Researcher: The target is a GNAT family N-acetyltransferase from Microbacteriaceae.

Target sequence: MRSSSTRSSRCSTGHRGASTSCVTCSRGSPCSLTEFLRPRPLAAGDRVGDFHCGQEQLDAWLRGRARGNERSGASRAMVSITRDGRVAGYYCLSSSSVVRDEVPTDLSRQQPDAIPVVLLGRLAIDEAFAGRGLGASLLQHATVRAIEAAEAIGIRAILVHAMTEKVVPFYERFGFTRFPGQDPTLYLLLADARKTIV

Starting minibinder: MEIDLDKLLEEYLKKQNPEQRAVATQYFKNNKQWLQLQIPKFDTKEEFAEFFSARFDFALPLFFGEEIDVEGSPMAKFLKIIN

This is the structural model for those sequences.
């Protein structure tokens, strides 16, 4: 029987001004990436009714986006789909900023008071696909896209608000650095990101 | 030179659908101060306006999951100016 991983499959979304990511890929089980198609934008016909990541808010958000009735128009879901057409996981990126005086010096150096970043606002994996490396694959996909855009759109970093302390090591393995303090907020400078993913 | 960034955004938004307007407005809010710092790097208001449009046209694909091609975009010629 696969581990319940109830804690690792729990996700919470950041509302406006905050973001939380949930990661379920933590066991080292081989990910059969051939089972999943490359991430692409969610389309109106995609099957999302079966999607369950352990957080109703994330499930409902995805279904609302699939129907074209947005509750927020600030980002679009990128989905990973099985070959039989089921959404297995998704992420979204949104524009955000951080206050210079509230962040580490390497992030704030020579920056305006509002430092442009990209927020990884949601990262959710369907419980049926937990433990297969899909979370890592989606994070890497998001990071590469942000790197490709970074100079052209002026973003300094990818930002993530980890839902719990338990998921912090996941982000750290991909080069993210935790802010000082109690809140599990992490960042990855895009100048550094090129070194960490290939 | 004096540039009204809010007016440039207003003109850009006229060509966008509602979802695109939401993303562009959020991007502008988070980048307005940085954009202000770039103005002295440009020679004319027309050059800056072209840059503004190119940058927003490039930023939207990131958030909509579309393919990103810096070298094939109008943004490419401005990279030397802003970097």
């Amino acid at each position: 029987m696969r581990s319940s991983s109830t804690r690792s499959s729990r996700c919470s979304t950041g509302h406006r001004g905050a973001s939380t990511s949930c990661v379920t890929c933590s066991r080292g089980s081989p990910c059969s990436l051939t089972e999943f198609l490359r991430p692409r934008p969610l389309a109106a016909g995609d099957r999302v009714g079966d999607f369950h990541c352990g957080q109703e808010q994330l499930d409902a958000w995805l279904r609302g986006r699939a129907r074209g009735n947005e509750r927020s128009g600030a980002s679009r879901a990128m989905v990973s789909i099985t070959r039989d057409g089921r959404v297995a996981g998704y992420y979204c990126l949104s524009s955000s900023s951080v206050v210079r005086d509230e962040v580490p010096t390497d992030l704030s150096r020579q920056q305006p008071d509002a430092i442009p970043v990209v927020l990884l606002g949601r990262l959710a994996i369907d419980e049926a696909f937990a433990g297969r490396g899909l979370g890592a694959s989606l994070l890497q996909h998001a990071t590469v896209r942000a790197i490709e855009a970074a100079e052209a759109i002026g973003i300094r970093a990818i930002l993530v608000h980890a839902m719990t302390e338990k998921v912090v090591p996941f982000y750290e393995r991909f080069g993210f650095t935790r802010f000082p303090g109690q809140d599990p907020t992490l960042y990855l400078l895009l100048a550094d990101a090129r070194k960490t993913i290939v | 030179m004096e540039i009204d960034l809010d007016k440039l955004l207003e003109e850009y938004l006229k060509k966008q659908n509602p979802e695109q307007r939401a993303v562009a407005t959020q991007y502008f809010k988070n980048n307005k101060q940085w954009l202000q710092l770039q103005i002295p790097k440009f020679d004319t208001k027309e050059e800056f306006a072209e840059f503004f449009s190119a940058r927003f046209d490039f930023a939207l694909p990131l958030f909509f999951g579309e393919e990103i091609d810096v070298e094939g975009s109008p943004m490419a010629k401005f990279l030397k100016i802003i970097n």

All structures and binding outcomes here are computed, not measured.

What does Gln33→Tyr + Phe63→Ser do to the binder?

Modeller: Predicted affinity is far lower. Binder Phe63 originally rests against target Leu93, Ser94, Ser95 and Val118, while binder Gln33 hydrogen-bonds to the target backbone at Asp113 and Ala114. The candidate cannot be placed reliably. Losing either the ring or the amide could be responsible.

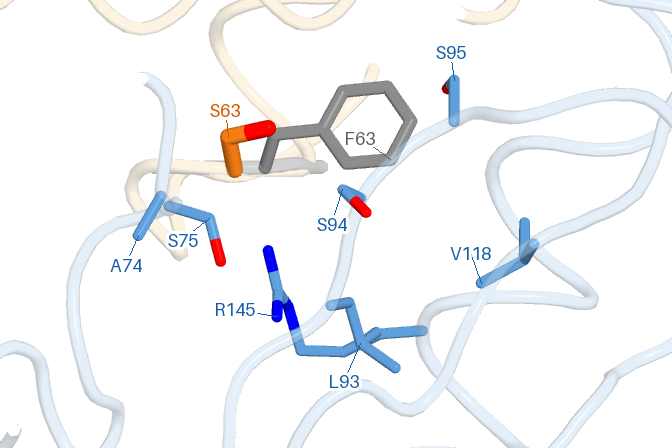
Phe63→Ser near target Leu93, Ser95 and Val118, with the old side chain gray, the new one orange and target residues blue. Only one of the repeated predictions is pictured each time, with dashes for its possible hydrogen bonds; the discussion ignores those that don't recur across predictions.

Researcher: How does Asn31→Ala + Phe64→Leu compare with the start?

Modeller: It ranks higher and becomes the working design. Position 31, in the binder's second helix, still touches target Pro116, and position 64, in the third, still touches target Arg76. Binder Trp34 gains contact with target Pro116, Ile153 and Gly154, though some packing elsewhere is lost. Alanine may make room for the tryptophan, but neither change is isolated.

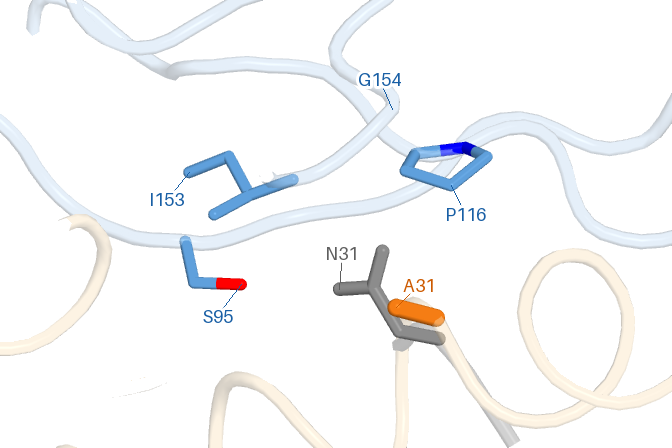
Asn31→Ala beside target Pro116, Ile153 and Gly154.

Researcher: And Glu19→Leu + Asn83→Thr on top of that?

Modeller: The predicted effect is negative. Binder Glu19 forms a salt bridge with target Arg76, whereas uncharged leucine touches target Gly73 instead. At the binder's C-terminus, threonine stays against target Glu151 but lacks asparagine's hydrogen bond to it. Either polar loss could matter.

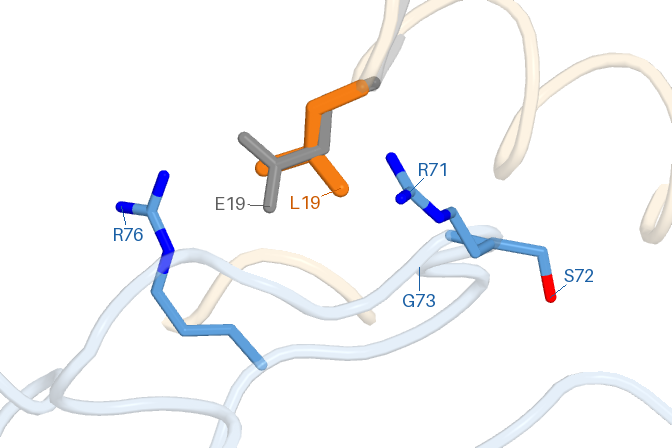
Glu19→Leu with target Gly73 and Arg76.

Researcher: What about Gly65→Arg?

Modeller: It is expected to be a much weaker binder. This loop glycine only grazes target Pro41, Met78 and Arg145, and with arginine no dependable binding arrangement emerges. A long, positive side chain may crowd the site, repel target Arg145 or distort the loop.

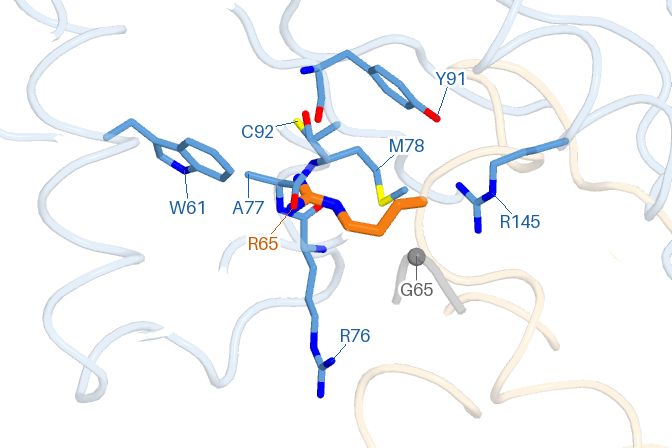
Gly65→Arg laid onto the earlier design's pose, near target Arg76, Met78 and Arg145.

Researcher: How does Glu19→Pro + Phe63→Ile fare?

Modeller: It ranks far lower, and its placement is uncertain. Proline cannot keep the salt bridge to target Arg76 and may disturb the binder's second helix. Isoleucine is hydrophobic but may not reach across target Leu93 and Val118 as phenylalanine does. Their effects cannot be separated.

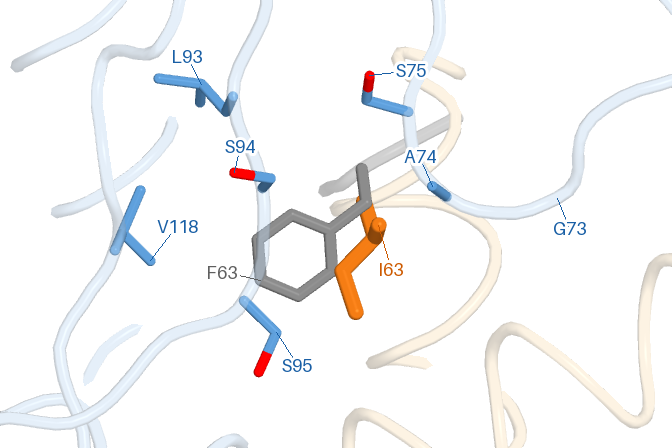
Phe63→Ile facing target Leu93, Ser94, Ser95 and Val118.

Researcher: What happens with Phe58→Arg?

Modeller: The modelled interface improves, and this change is carried forward. From the binder's third helix, phenylalanine touches target Ala152. Arginine keeps that contact and adds a hydrogen bond to the backbone of target Glu148, whose side chain is also within reach of a new bond from binder Ser73. These additions plausibly outweigh losses elsewhere, including binder Glu66's backbone bond to target Arg145.

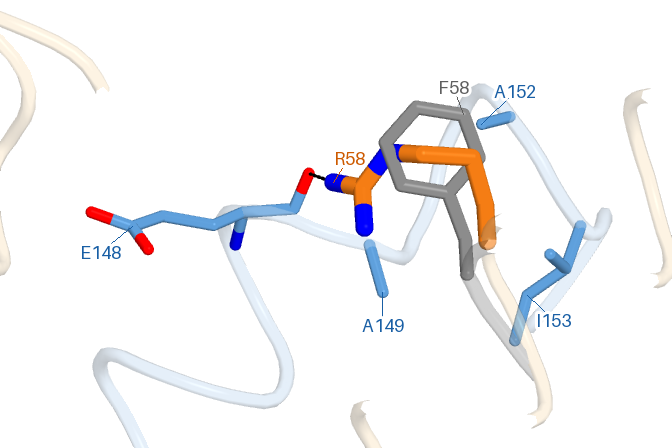
Phe58→Arg alongside target Glu148, Ala149 and Ala152.

Researcher: And Phe63→Thr + Ile81→Leu?

Modeller: The predicted effect is strongly negative, with no trustworthy model of the complex. Binder Ile81, in the fourth helix, only brushes target Val198, whereas binder Phe63 sits against the target's strands. Losing the ring seems the likelier cause, although this pair cannot establish that.

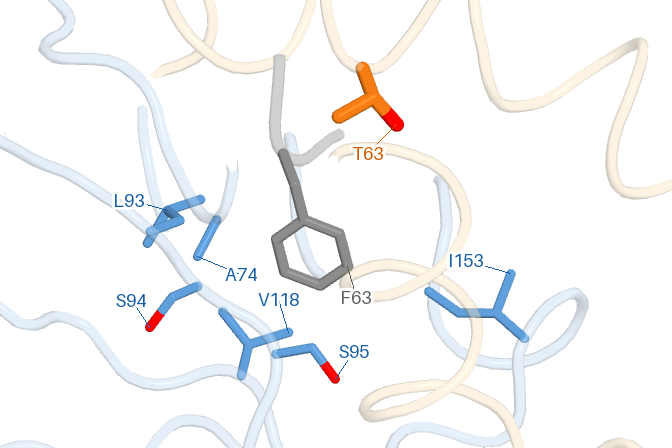
Phe63→Thr laid onto the earlier design's pose, near target Leu93 and Val118.

Researcher: What comes of Ala31→Gln + Asn83→Leu?

Modeller: Predicted affinity is lower. Glutamine retains contact with target Pro116 and adds hydrogen bonds to the target backbone at Ile153 and Gly154, but the binder shifts and its Trp34 leaves those two residues. Binder position 83 also loses its contact with target Arg38. The new bonds may not repay the displaced packing.

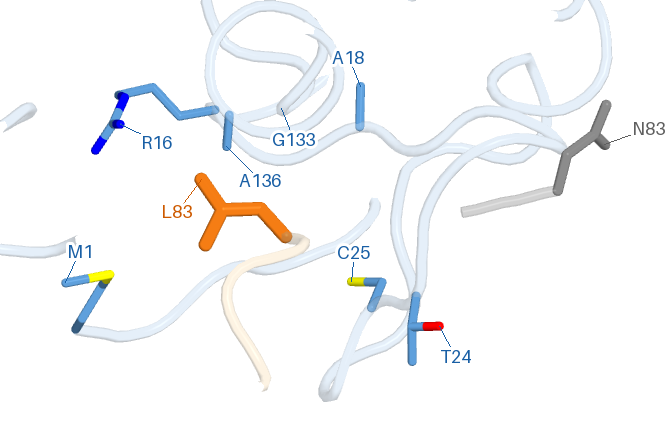
Asn83→Leu near target Met1, Thr24 and Ala136, with the old binder laid onto the new pose.

Researcher: What does Ala22→Leu do?

Modeller: The ranking is about the same, so alanine stays. In the binder's second helix, alanine scarcely meets target Ser72, while leucine reaches target Arg71 and Ala74. However, binder Leu62 and Leu64 lose contact with target Ala149 and Arg76, respectively, perhaps cancelling the gain.

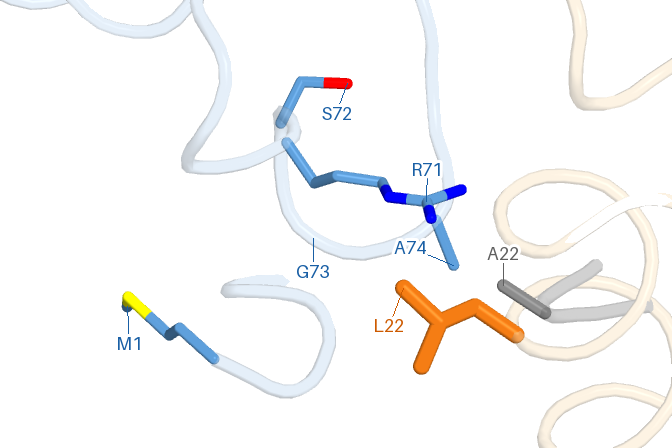
Ala22→Leu beside target Arg71, Ser72 and Ala74.

Researcher: How about Phe63→Thr + Met75→His?

Modeller: The modelled interface deteriorates sharply. Threonine merely skims the patch that phenylalanine covers, and the backbone hydrogen bond with target Arg76 disappears. The binder shifts, its position 75 trading target His141, Val144, Arg145 and Glu148 for Ile147, Ile197 and a hydrogen bond to Glu151. Those replacements apparently fail to compensate.

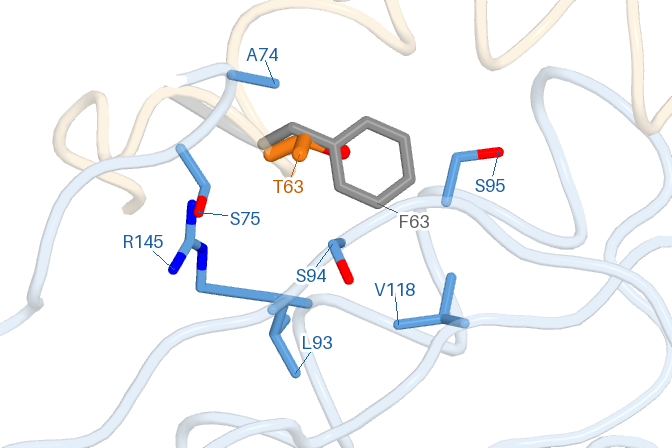
Phe63→Thr with target Leu93, Val118 and Arg145.

Researcher: And Phe63→Thr alone?

Modeller: It ranks far lower, with no reliable placement. This change is thus sufficient to account for the drop in both pairs containing it. A small, polar side chain probably cannot replace the ring against target Leu93 and Val118, and that packing may also hold the backbone in position to bond with target Arg76.

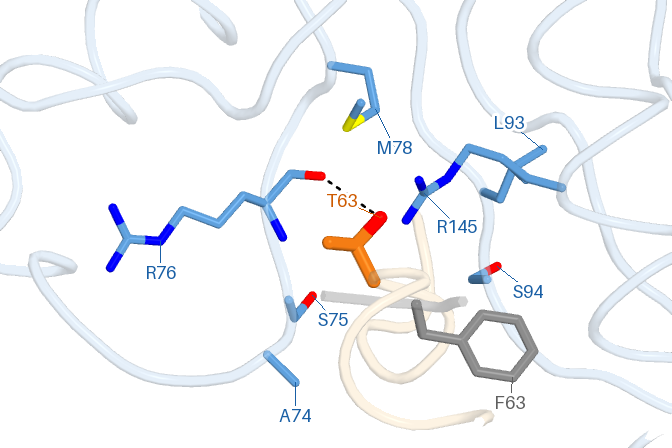
Phe63→Thr near target Arg76, Leu93 and Ser94.

Researcher: What is the result of Leu79→Trp?

Modeller: Predicted affinity is essentially unchanged, and leucine is retained. From the binder's fourth helix, leucine touches target Arg38, and tryptophan extends this to Pro39 and His141. The contacts do not explain why the broader packing brings no benefit.

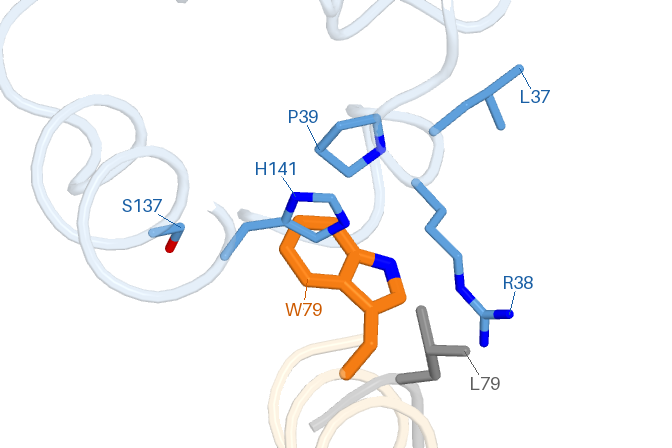
Leu79→Trp beside target Arg38, Pro39 and His141.

Researcher: And Met75→Thr?

Modeller: The predicted effect is neutral, so the working design keeps methionine. Binder Met75 lies against target His141, Val144, Arg145 and Glu148, its backbone bonding to the last. Threonine keeps only the Val144 contact, suggesting that the others contribute little overall.

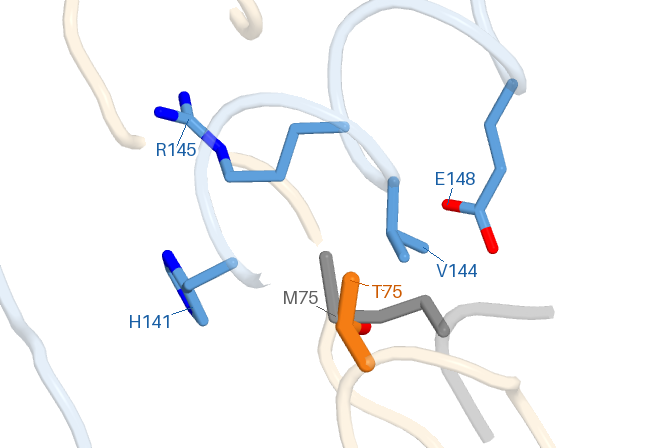
Met75→Thr facing target His141, Val144, Arg145 and Glu148.

Researcher: How does Arg58→Lys + Leu62→Ser compare?

Modeller: This candidate is expected to be a far weaker binder, and its position on the target is unresolved. Binder Leu62 normally nestles against target Arg145 and Ala149, offering a nonpolar surface that serine lacks. Lysine preserves the charge at 58 but may miss arginine's bond to the backbone of target Glu148. Either change could contribute.

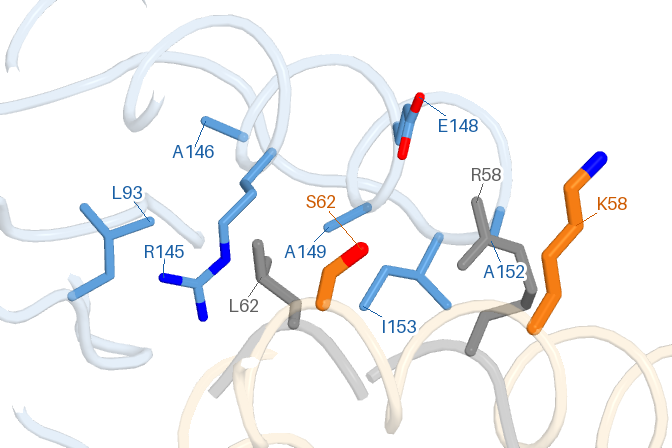
Arg58→Lys + Leu62→Ser near target Arg145, Glu148, Ala149 and Ala152.

Researcher: What about Ala31→Ser + Arg58→Ile?

Modeller: Predicted affinity is higher, and both changes enter the working design. Serine, like alanine, touches target Pro116. Isoleucine gives up the bond to target Glu148 but spreads across Ala149, Ala152 and Ile153, a nonpolar helix face that plausibly suits it. The binder shifts, restoring its Glu66 backbone bond to target Arg145, while its Asn30 and Arg55 lose bonds to the target backbone at Ser97 and Ala152. Neither change can take sole credit.

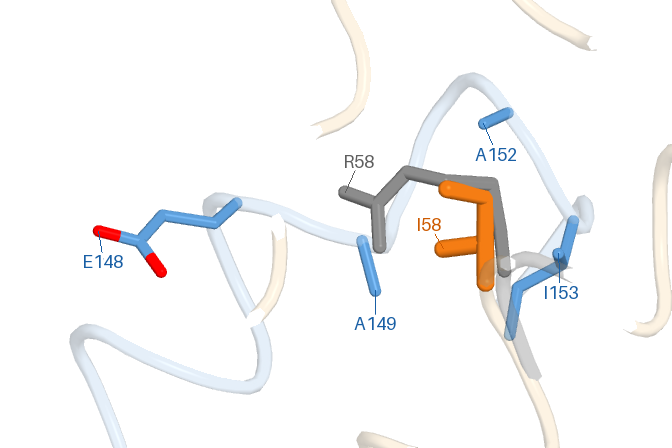
Arg58→Ile against target Ala149, Ala152 and Ile153.

Researcher: Which design is best overall?

Modeller: That last candidate, which ranks far higher than the start and has a confidently modelled interface. It differs from the start by Asn31→Ser + Phe58→Ile + Phe64→Leu.

Its sequence: MEIDLDKLLEEYLKKQNPEQRAVATQYFKNSKQWLQLQIPKFDTKEEFAEFFSARFDIALPLFLGEEIDVEGSPMAKFLKIIN

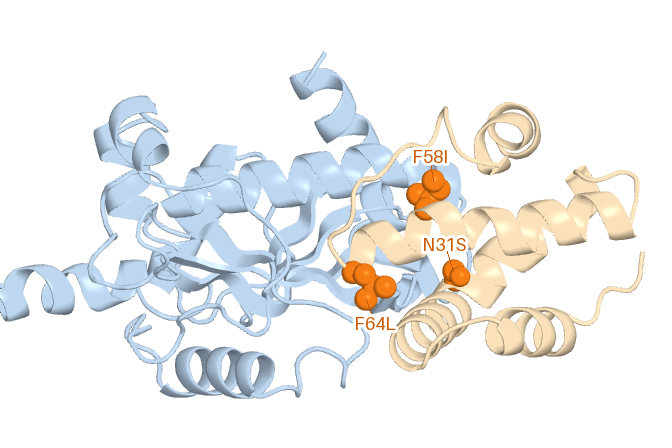
The whole final complex, with the target pale blue, the binder pale orange and side chains that differ from the start as orange spheres.

Researcher: What does this target want from a binder?

Modeller: The predictions most clearly favor phenylalanine at binder position 63, covering target Leu93, Ser94, Ser95 and Val118. Nearby, the best design sets nonpolar Ile58, Ala59 and Leu62 against the target helix bearing Ala149, Ala152 and Ile153, while its backbone bonds to target Arg145. Position 58 need not be hydrophobic, since arginine outranks phenylalanine there.

Along the binder's second helix, the favored design pairs acidic Glu19 with target Arg76 and uses Gln26, Asn30 and Gln33 for hydrogen bonds around target Ser95, Ser97, Asp113 and Ala114. A small residue at binder position 31 sits with Trp34 against target Pro116, although that preference, like leucine at 64, rests on paired changes.

The predictions disfavor threonine at 63 and arginine in place of binder Gly65. Less certainly, they argue against serine or isoleucine at 63, serine at 62 and losing the acid at 19. Extra bulk at 22 or 79 adds contacts without raising predicted affinity.